Q: I have two sequences, a target and a starting binder, and I want to learn what makes the binder better. What is this target?
Target sequence: MMPKVFVEYKVNSDCRDSYLALMKELLQSEPKLTLFEGTDQPGLYVELWEGLPYEEYSRMKLTRTQSATEGAQSLSGWSLLPKYVEGGAQKIHIWHFAQVE
Starting binder: QVQLQESGGGLVQAGGSLRLSCAASGSISRLGVMGWYRQAPGKQRELVAAINGFGLTKYANSVKGRFTISRDNAANTVYLQMNSLKPEDTAVYYCNVYKFSYTRKNKNYWGQGTQVTVSS

Backbone model:
Amino acid sequence: MMPKVFVEYKVNSDCRDSYLALMKELLQSEPKLTLFEGTDQPGLYVELWEGLPYEEYSRMKLTRTQSATEGAQSLSGWSLLPKYVEGGAQKIHIWHFAQVE
Amino acid sequence: QVQLQESGGGLVQAGGSLRLSCAASGSISRLGVMGWYRQAPGKQRELVAAINGFGLTKYANSVKGRFTISRDNAANTVYLQMNSLKPEDTAVYYCNVYKFSYTRKNKNYWGQGTQVTVSS
């Protein structure tokens, strides 16, 4: 059974190009990630993660919604994402789903 | 694998300046965090400065205002400009590359180190 993680947020319209430049790099580094933009809501993005274990999802919730301040890790690409998100880190919504067979 | 080649260390009098360079053997994405650590005899290795490919930086408090990190993404090279050097800056300086991923192992790559000695 392959779990899925969905991450949803809206990107400020004036940040779209910078956001997509960051995500181009992140997509190359994360082979289980696919990115979508809402067809009826420009600026709404969904990250779809294939096969991310529940433990990693729990860690993702913490790192995406809270500031990490440890040394060089605070400069990792995922730590930059909240700058582009309308409403900041608290508006990054994350769910883990088990596949129904 | 990433190999890191450091240069620019040496002996300098207090108040002087040095510039360290570190070239990576392969392409480092903008997500890669490049930086400098140092280790003095009898002490633990400590972060000096770090920079990502988007130009965001972090500095140890002990070096703020004196040291400047910079990065040339096209050359896969990181620099540390060290001004107003003090004897307590004496250490082996190590280049580091850190890569983070949710689905892959996080990776740290280290150079062999370059000695910086600041005489009083």

A: It is a NIPSNAP domain-containing protein from Paenibacillus, possibly just one domain of it. The binder is a nanobody, numbered here sequentially along the chain. Every structure and outcome we discuss is a computed estimate; none has been measured in a lab.

Q: Where does the binder sit, and what holds it there?

A: In the model it covers a mostly helical surface. One part runs from target L22 to S29 and into the loop E30, P31, K32; another includes E56, M60, T63 and R64, with W49 nearby; a third spans A72 to W78, plus L80. From CDR1, binder L31 packs against target E25 and L26. From CDR2, N52 hydrogen-bonds to the backbone of L75, and F54 packs on L22 and L80. CDR3 does the most: Y102 sits among W49, M60 and W78, hydrogen-bonds to T63 and R64, and its backbone bonds to E30. Beside it, S101 and T103 also bond to E30.

Q: Start in CDR3, with Y98N and Y102Q together. Does this mutant gain or lose affinity compared with the starting design?

A: Neither; predicted affinity is conserved, and the starting design remains the current lead. Y98 packs on target Q73, and N98 makes no steady contact. Q102 loses the backbone bond to E30 but still packs on W49, M60 and W78 and hydrogen-bonds to T63 and R64. Glutamine is polar and fairly long, which may be why it substitutes tolerably here.

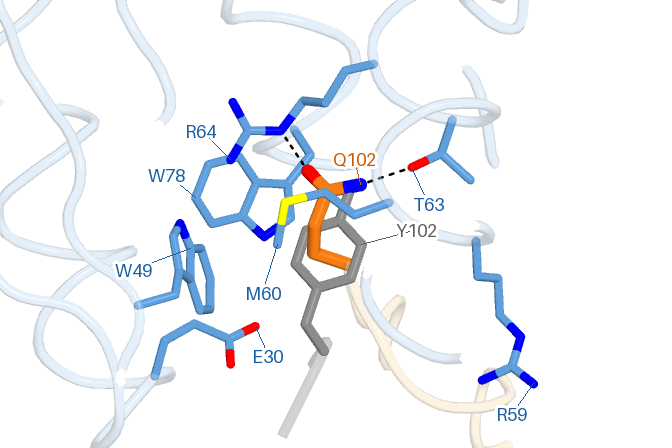
Close-up of Y102Q, with the old side chain in gray, the new one in orange and target residues, including W49, M60, T63 and R64, in blue. In every panel, a dashed line is a polar contact in that particular model; the text follows the consensus of the predictions, so the two can differ.

Q: Next door are T103Y and R104G. Do they strengthen how the binder holds onto the target?

A: No, binding is expected to stay roughly where it was, so the lead is unchanged. T103 hydrogen-bonds to E30 and packs on K32 and W49. Y103 gives up the E30 bonds, but its side chain reaches the backbone of K32 and E50 and packs on L52 too. G104 loses the packing R104 had on P31. The new tyrosine contacts plausibly offset what is lost.

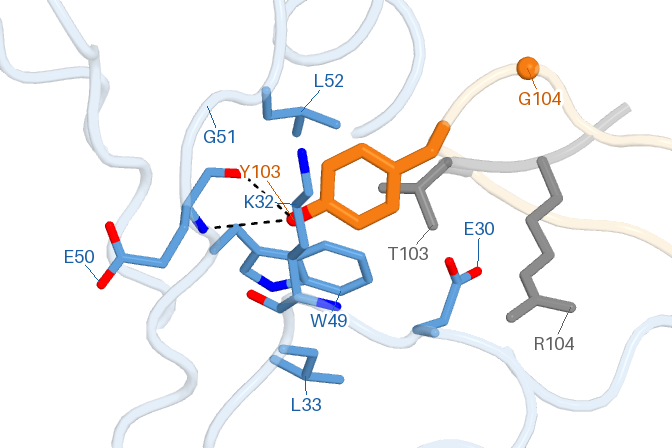
Close-up of T103Y and R104G near target E30, K32, W49, E50 and L52.

Q: True or false: the mutant with A50H in CDR2 and F100Y in CDR3 would outperform the current lead.

A: False; it is predicted to underperform, and the lead stays. A50 packs on A72, while H50 also touches G71 and bonds to the backbone of A72. Y100 keeps F100's packing on W78. Elsewhere, L47 and K58 lose G71, and T103 loses its backbone bond to E30. Perhaps the bulkier histidine disturbs its neighbors, but the pair can't show which mutation is responsible.

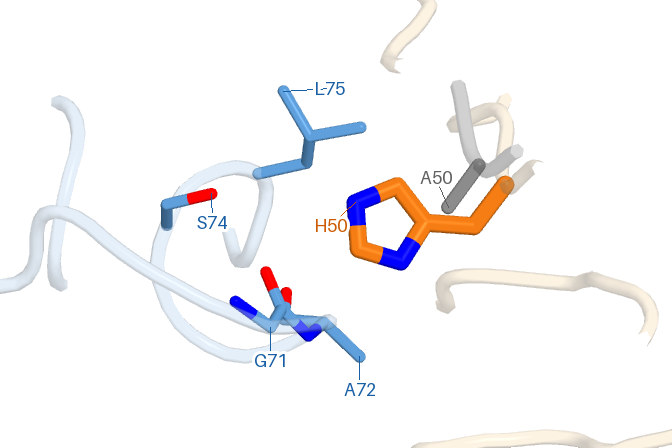
Close-up of A50H near target G71, A72, S74 and L75.

Q: Y102V with T103F puts two hydrophobic side chains in CDR3. Does affinity rise or fall against the current lead?

A: It falls, according to the prediction, and the lead holds. V102 keeps packing on M60 and W78 but loses W49 and the hydrogen bonds to E30, T63 and R64. F103 packs broadly, on E30, W49, L52, E56 and M60, yet has no hydrogen bond to E30. The likely reason is that neither side chain can replace the lost polar contacts.

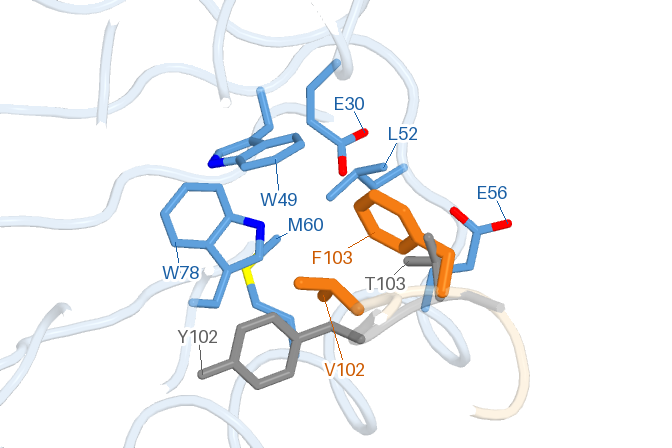
Close-up of Y102V and T103F near target E30, W49, L52, E56, M60 and W78, with the old binder laid onto the new pose.

Q: How do F54R and L56V in CDR2, combined with Y102W in CDR3, change affinity?

A: They probably lower it, so the lead is kept. In the lead, F54 packs on L22 and L80, L56 packs on L80, and Y102 fills its usual place. For this mutant the model doesn't settle on a reliable arrangement, so there are no new contacts to interpret. Placing a charged arginine beside two leucines is a plausible problem, but the three mutations can't be separated.

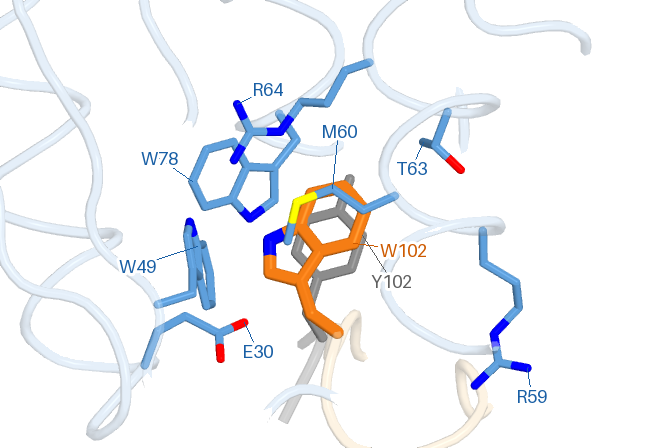
Close-up of Y102W near target E30, W49, M60, T63, R64 and W78.

Q: Back to the tip of CDR3, with T103S and R104L. Is this mutant worse at binding than the current lead?

A: No, it is predicted to be better, and it becomes the current lead. S103 keeps both kinds of bond to E30 that T103 made, and its side chain also bonds to the backbone of K32. It packs on E30, P31 and K32, though no longer on W49. L104 packs on P31 as R104 did, and S101 gains a bond to the backbone of S29. A small hydroxyl side chain seems to suit position 103, though leucine may contribute as well.

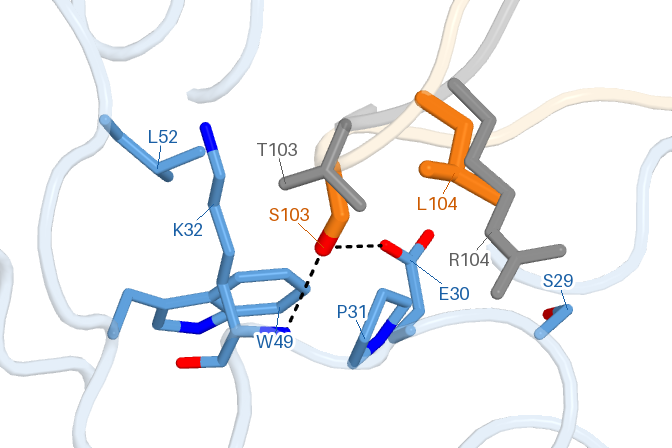
Close-up of T103S and R104L near target S29, E30, P31 and K32.

Q: Now I28V in CDR1 and F100Y in CDR3. Does this mutant gain or lose affinity against the new lead?

A: It loses affinity in the prediction, and the lead stays. Position 28 has no steady target contact before or after. F100 packs on R59, S76 and W78, whereas Y100 keeps only W78, and R30 loses E25. The reduced packing fits the drop, but F100Y is again paired with another mutation.

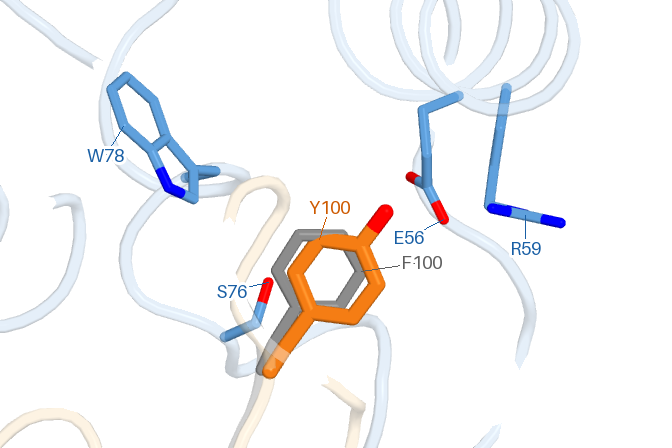
Close-up of F100Y near target E56, R59, S76 and W78.

Q: Does the CDR3 trio Y102E, S103M and N106D strengthen the hold on the target?

A: No, binding is expected to get weaker, and the lead is retained. Y102 and S103 both lose their main contacts: E102 only grazes E30, and M103 only grazes L52 and E56. N106 merely brushed R59, and D106 has no steady contact. Glutamate's negative charge is a likely handicap beside E30, which is negative too.

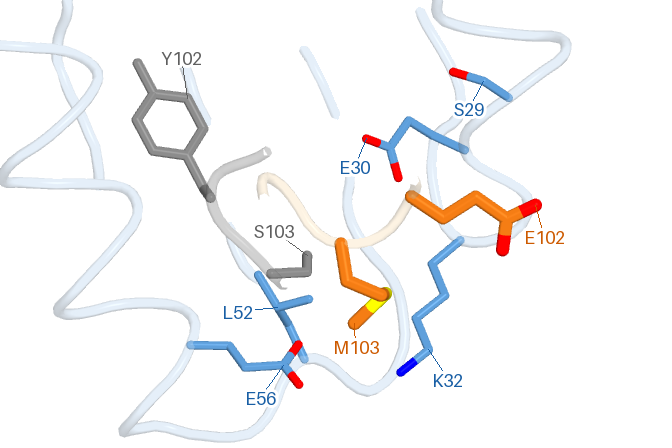
Close-up of Y102E and S103M near target S29, E30, K32, L52 and E56, with the old binder laid onto the new pose.

Q: True or false: L31F in CDR1 with Y102I in CDR3 would outperform the current lead.

A: False; it is predicted to fall far short, so the lead stands. F31 actually gains contacts, adding L22 and G77 to E25 and L26. I102 keeps the backbone bond to E30 and packs on W49, L52, M60 and W78, but loses the hydrogen bonds to T63 and R64. Isoleucine's lack of a polar group is the likeliest weakness, though F31 isn't cleared.

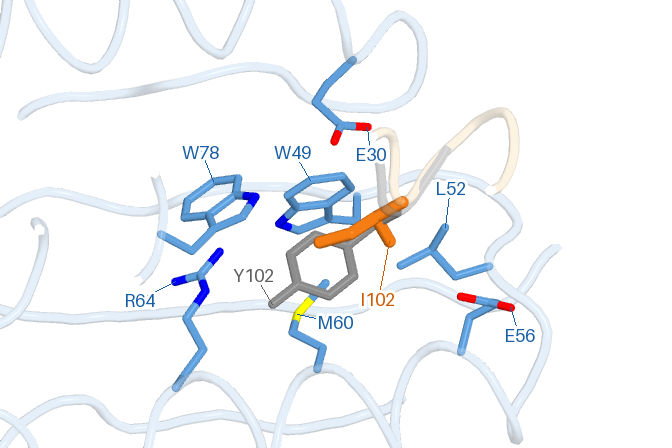
Close-up of Y102I near target E30, W49, M60, R64 and W78.

Q: G32D in CDR1 and F54A in CDR2 come next. Does affinity go down or up?

A: It goes up in the prediction, and this mutant becomes the current lead. The contacts don't explain why. D32 touches nothing steadily, just like G32, and A54 only grazes L80, where F54 packed. L31 gains L22, while V33 loses A72 and F100 loses R59.

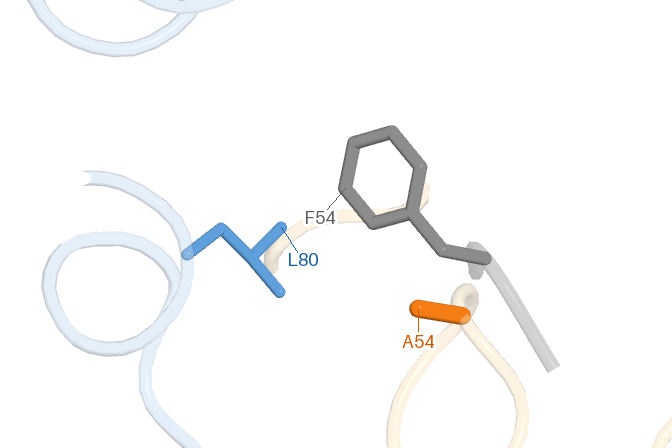
Close-up of F54A near target L80.

Q: How does the CDR2 pair N52M and K58S change affinity?

A: It probably leaves it unchanged, so the lead stays. N52 packs on L75 and bonds to its backbone; M52 drops both and packs on S76, G77 and L80 instead. S58 still packs on L75, as K58 did. Methionine's hydrophobic packing may compensate for the lost hydrogen bond.

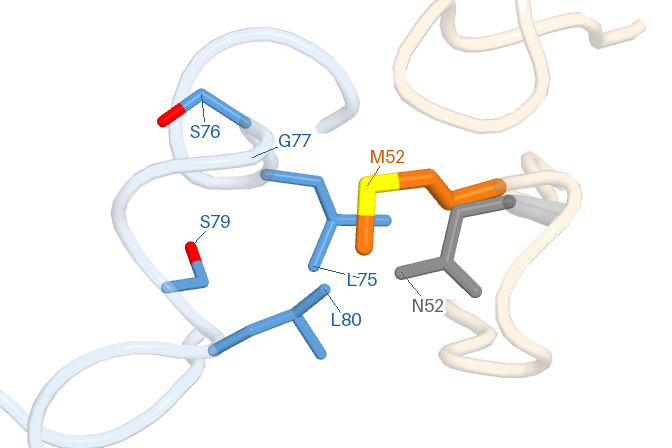
Close-up of N52M near target L75, S76, G77 and L80.

Q: Is the mutant with N52I in CDR2 and Y102K in CDR3 worse than the current lead?

A: Yes, much worse by prediction, and the lead is kept. N52's bond to L75 and Y102's wide set of contacts are both at stake, but the model gives no dependable placement for the replacements. One plausible factor is lysine's positive charge near R64, also positive; the pair leaves the cause open.

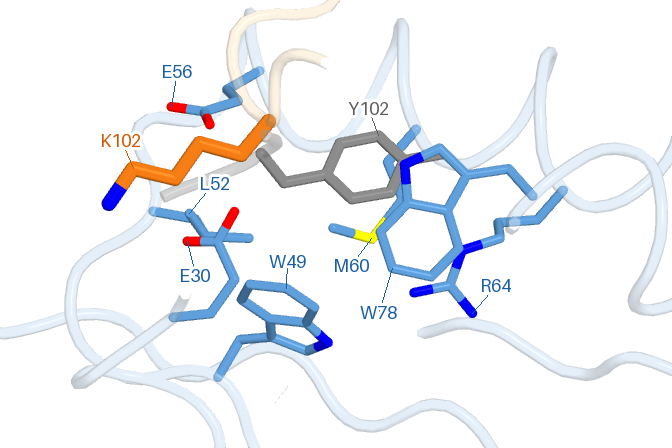
Close-up of Y102K near target E30, W49, M60, R64 and W78.

Q: S101G and L104Q are both in CDR3. Does this mutant gain or lose affinity against the lead?

A: It is predicted to lose affinity, and the lead remains. S101 bonds to E30 and to the backbone of S29; G101 has no side chain to do so, and only its backbone bonds, to R59. L104 packs on P31, while Q104 has no steady contact. Losing the serine hydroxyl and the leucine packing together fits the decline.

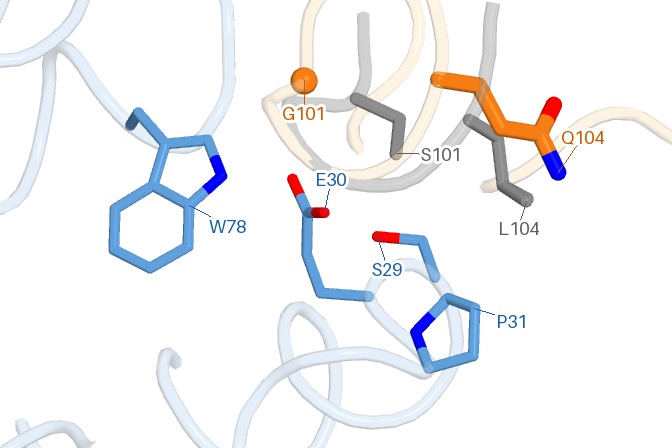
Close-up of S101G and L104Q near target S29, E30, P31 and W78.

Q: Does A54Y in CDR2, with Y98A and F100Y in CDR3, strengthen binding?

A: Yes, the prediction has it stronger, and this becomes the current lead. Y54 packs on L80 and hydrogen-bonds to E25, where A54 did little. A98 gives up Y98's packing on Q73. Y100 loses W78 but packs on Q73 and S76, and its side chain bonds to the backbone of Q73. The tyrosine hydroxyls probably help, though R30 and L31 lose some contacts and the three mutations aren't separated.

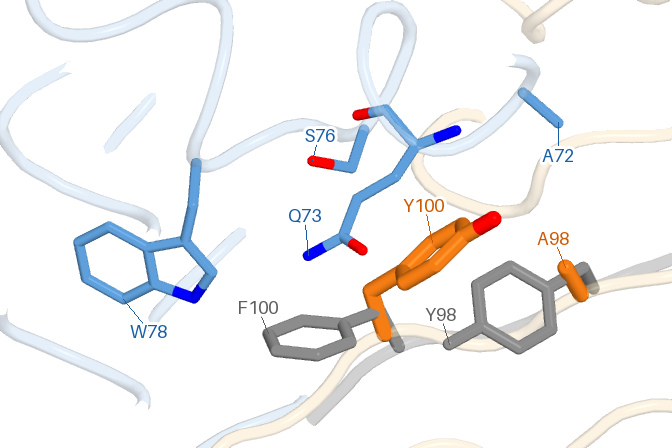
Close-up of Y98A and F100Y near target A72, Q73, S76 and W78.

Q: True or false: Y100W with S103A, both in CDR3, would outperform the current lead.

A: False; it is predicted to do far worse, and the lead stands. W100 still packs on Q73 and S76 but loses the bond to Q73's backbone. A103 keeps its own backbone bond to E30 and packs on P31 and K32, but the side-chain bonds to E30 and K32 vanish. Alanine has no hydroxyl to make them, a likely part of the loss.

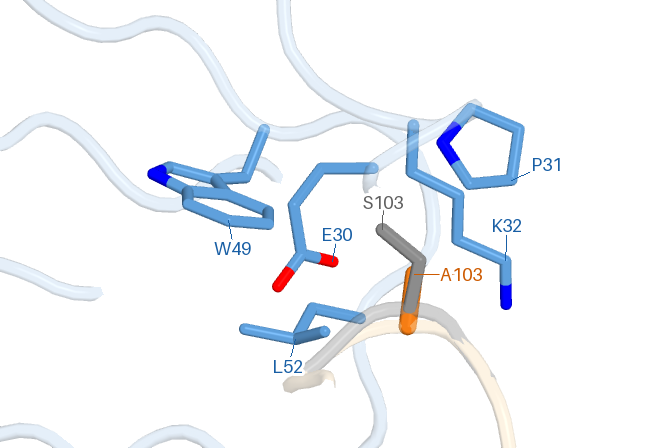
Close-up of S103A near target E30, P31, K32 and W49.

Q: What about Y54L in CDR2 with Y102M and L104T in CDR3: lower affinity or higher?

A: Lower, in the prediction, so the lead stays. L54 loses the bond to E25 and only grazes L80. M102 still packs widely and its backbone bonds to E30 and R59, but the side-chain bond to T63 is gone. T104 trades packing on P31 for a faint touch on R59. The loss of both tyrosine hydroxyls is a reasonable suspect.

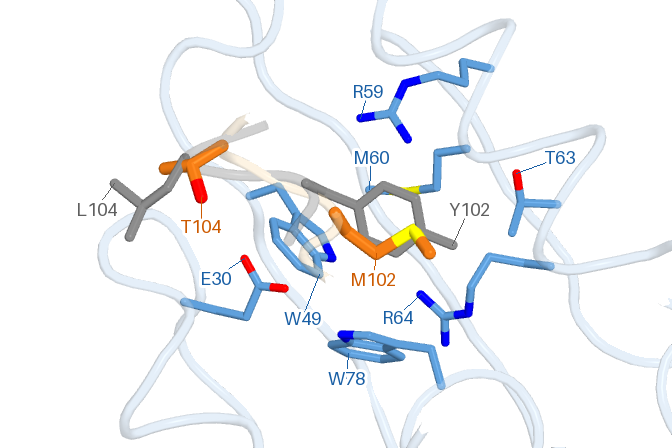
Close-up of Y102M and L104T near target E30, W49, R59, T63 and W78.

Q: How do K58R in CDR2 and Y100W in CDR3 change affinity?

A: They probably lower it a great deal, and the lead is unchanged. K58 packs on G71, while R58 only grazes E70, G71, S74 and L75. Y100's packing and hydrogen bond at Q73 shrink to light touches on Q73 and E30. The bulkier tryptophan seems a poor substitute for tyrosine, though arginine may share the blame.

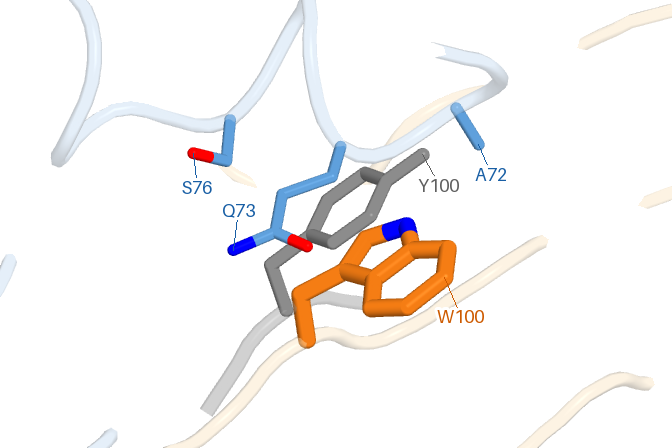
Close-up of Y100W near target A72, Q73 and S76.

Q: And V33W in CDR1 with S103N in CDR3: is this mutant worse than the current lead?

A: Yes, far worse by prediction, and the lead is kept. V33 packs on L75, and S103 bonds to E30 and K32's backbone. The model offers no trustworthy pose for W33 or N103, so contacts can't explain the result. Both side chains are larger than the ones they replace, which may be the difficulty.

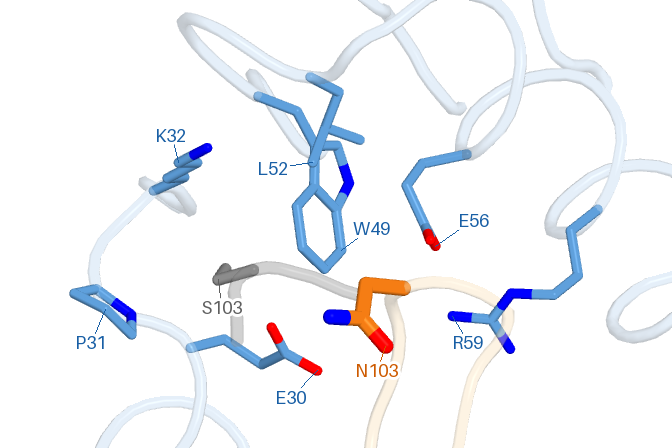
Close-up of S103N near target E30, P31, K32 and W49, with the variant laid onto the earlier design's pose.

Q: Which design is the overall best, then?

A: The one carrying G32D, F54Y, Y98A, F100Y, T103S and R104L. It is predicted to bind far better than the starting design, with a confidently modelled interface that also has a salt bridge from binder R30 to target E25.
Best design: QVQLQESGGGLVQAGGSLRLSCAASGSISRLDVMGWYRQAPGKQRELVAAINGYGLTKYANSVKGRFTISRDNAANTVYLQMNSLKPEDTAVYYCNVAKYSYSLKNKNYWGQGTQVTVSS

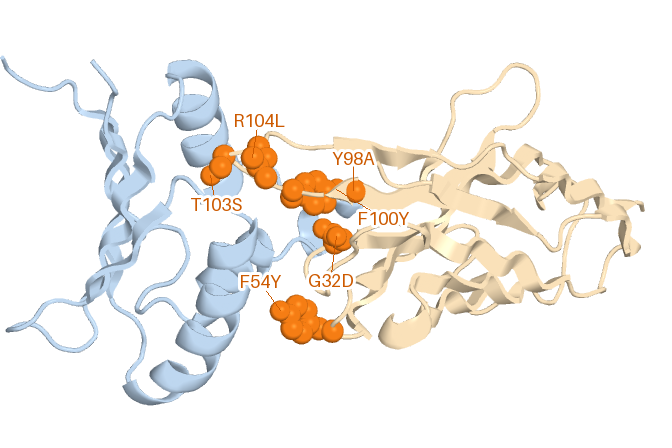
The whole final complex, with the target in pale blue, the binder in pale orange and the side chains that differ from the start as orange spheres.

Q: So what does this target want from a binder?

A: The predictions favor a CDR3 that combines packing with hydrogen bonds. Position 102 matters most clearly: tyrosine packs among W49, M60 and W78 while bonding to T63 and E30. Glutamine held level in one pair, but every hydrophobic or charged replacement came in a losing combination.

At 103, a small hydroxyl residue suits E30 and K32. Serine is in the best design and tyrosine held level, while phenylalanine, methionine, alanine and asparagine all appeared in weaker mutants. Keep serine at 101 for E30 and S29, and favor leucine at 104 against P31, since glutamine and threonine came with losses.

At 100, tyrosine can bond to Q73's backbone, but its record is mixed: it appeared in two losing pairs before joining a winning trio. Tryptophan there came with large losses both times. At 54, tyrosine reaches E25 and L80; alanine was also in an improved design, whereas arginine and leucine were in weaker ones.

Around the edges, the predictions favor keeping L31, V33 and A50, whose larger replacements all came in losing pairs. N52 bonds to L75, though methionine was tolerated. Position 98 seems to need no large side chain. What to avoid is bulk or charge where the fit is already close, and trading a hydrogen bond for grease alone. Since the mutations came in groups, most of these lessons are leads to test singly.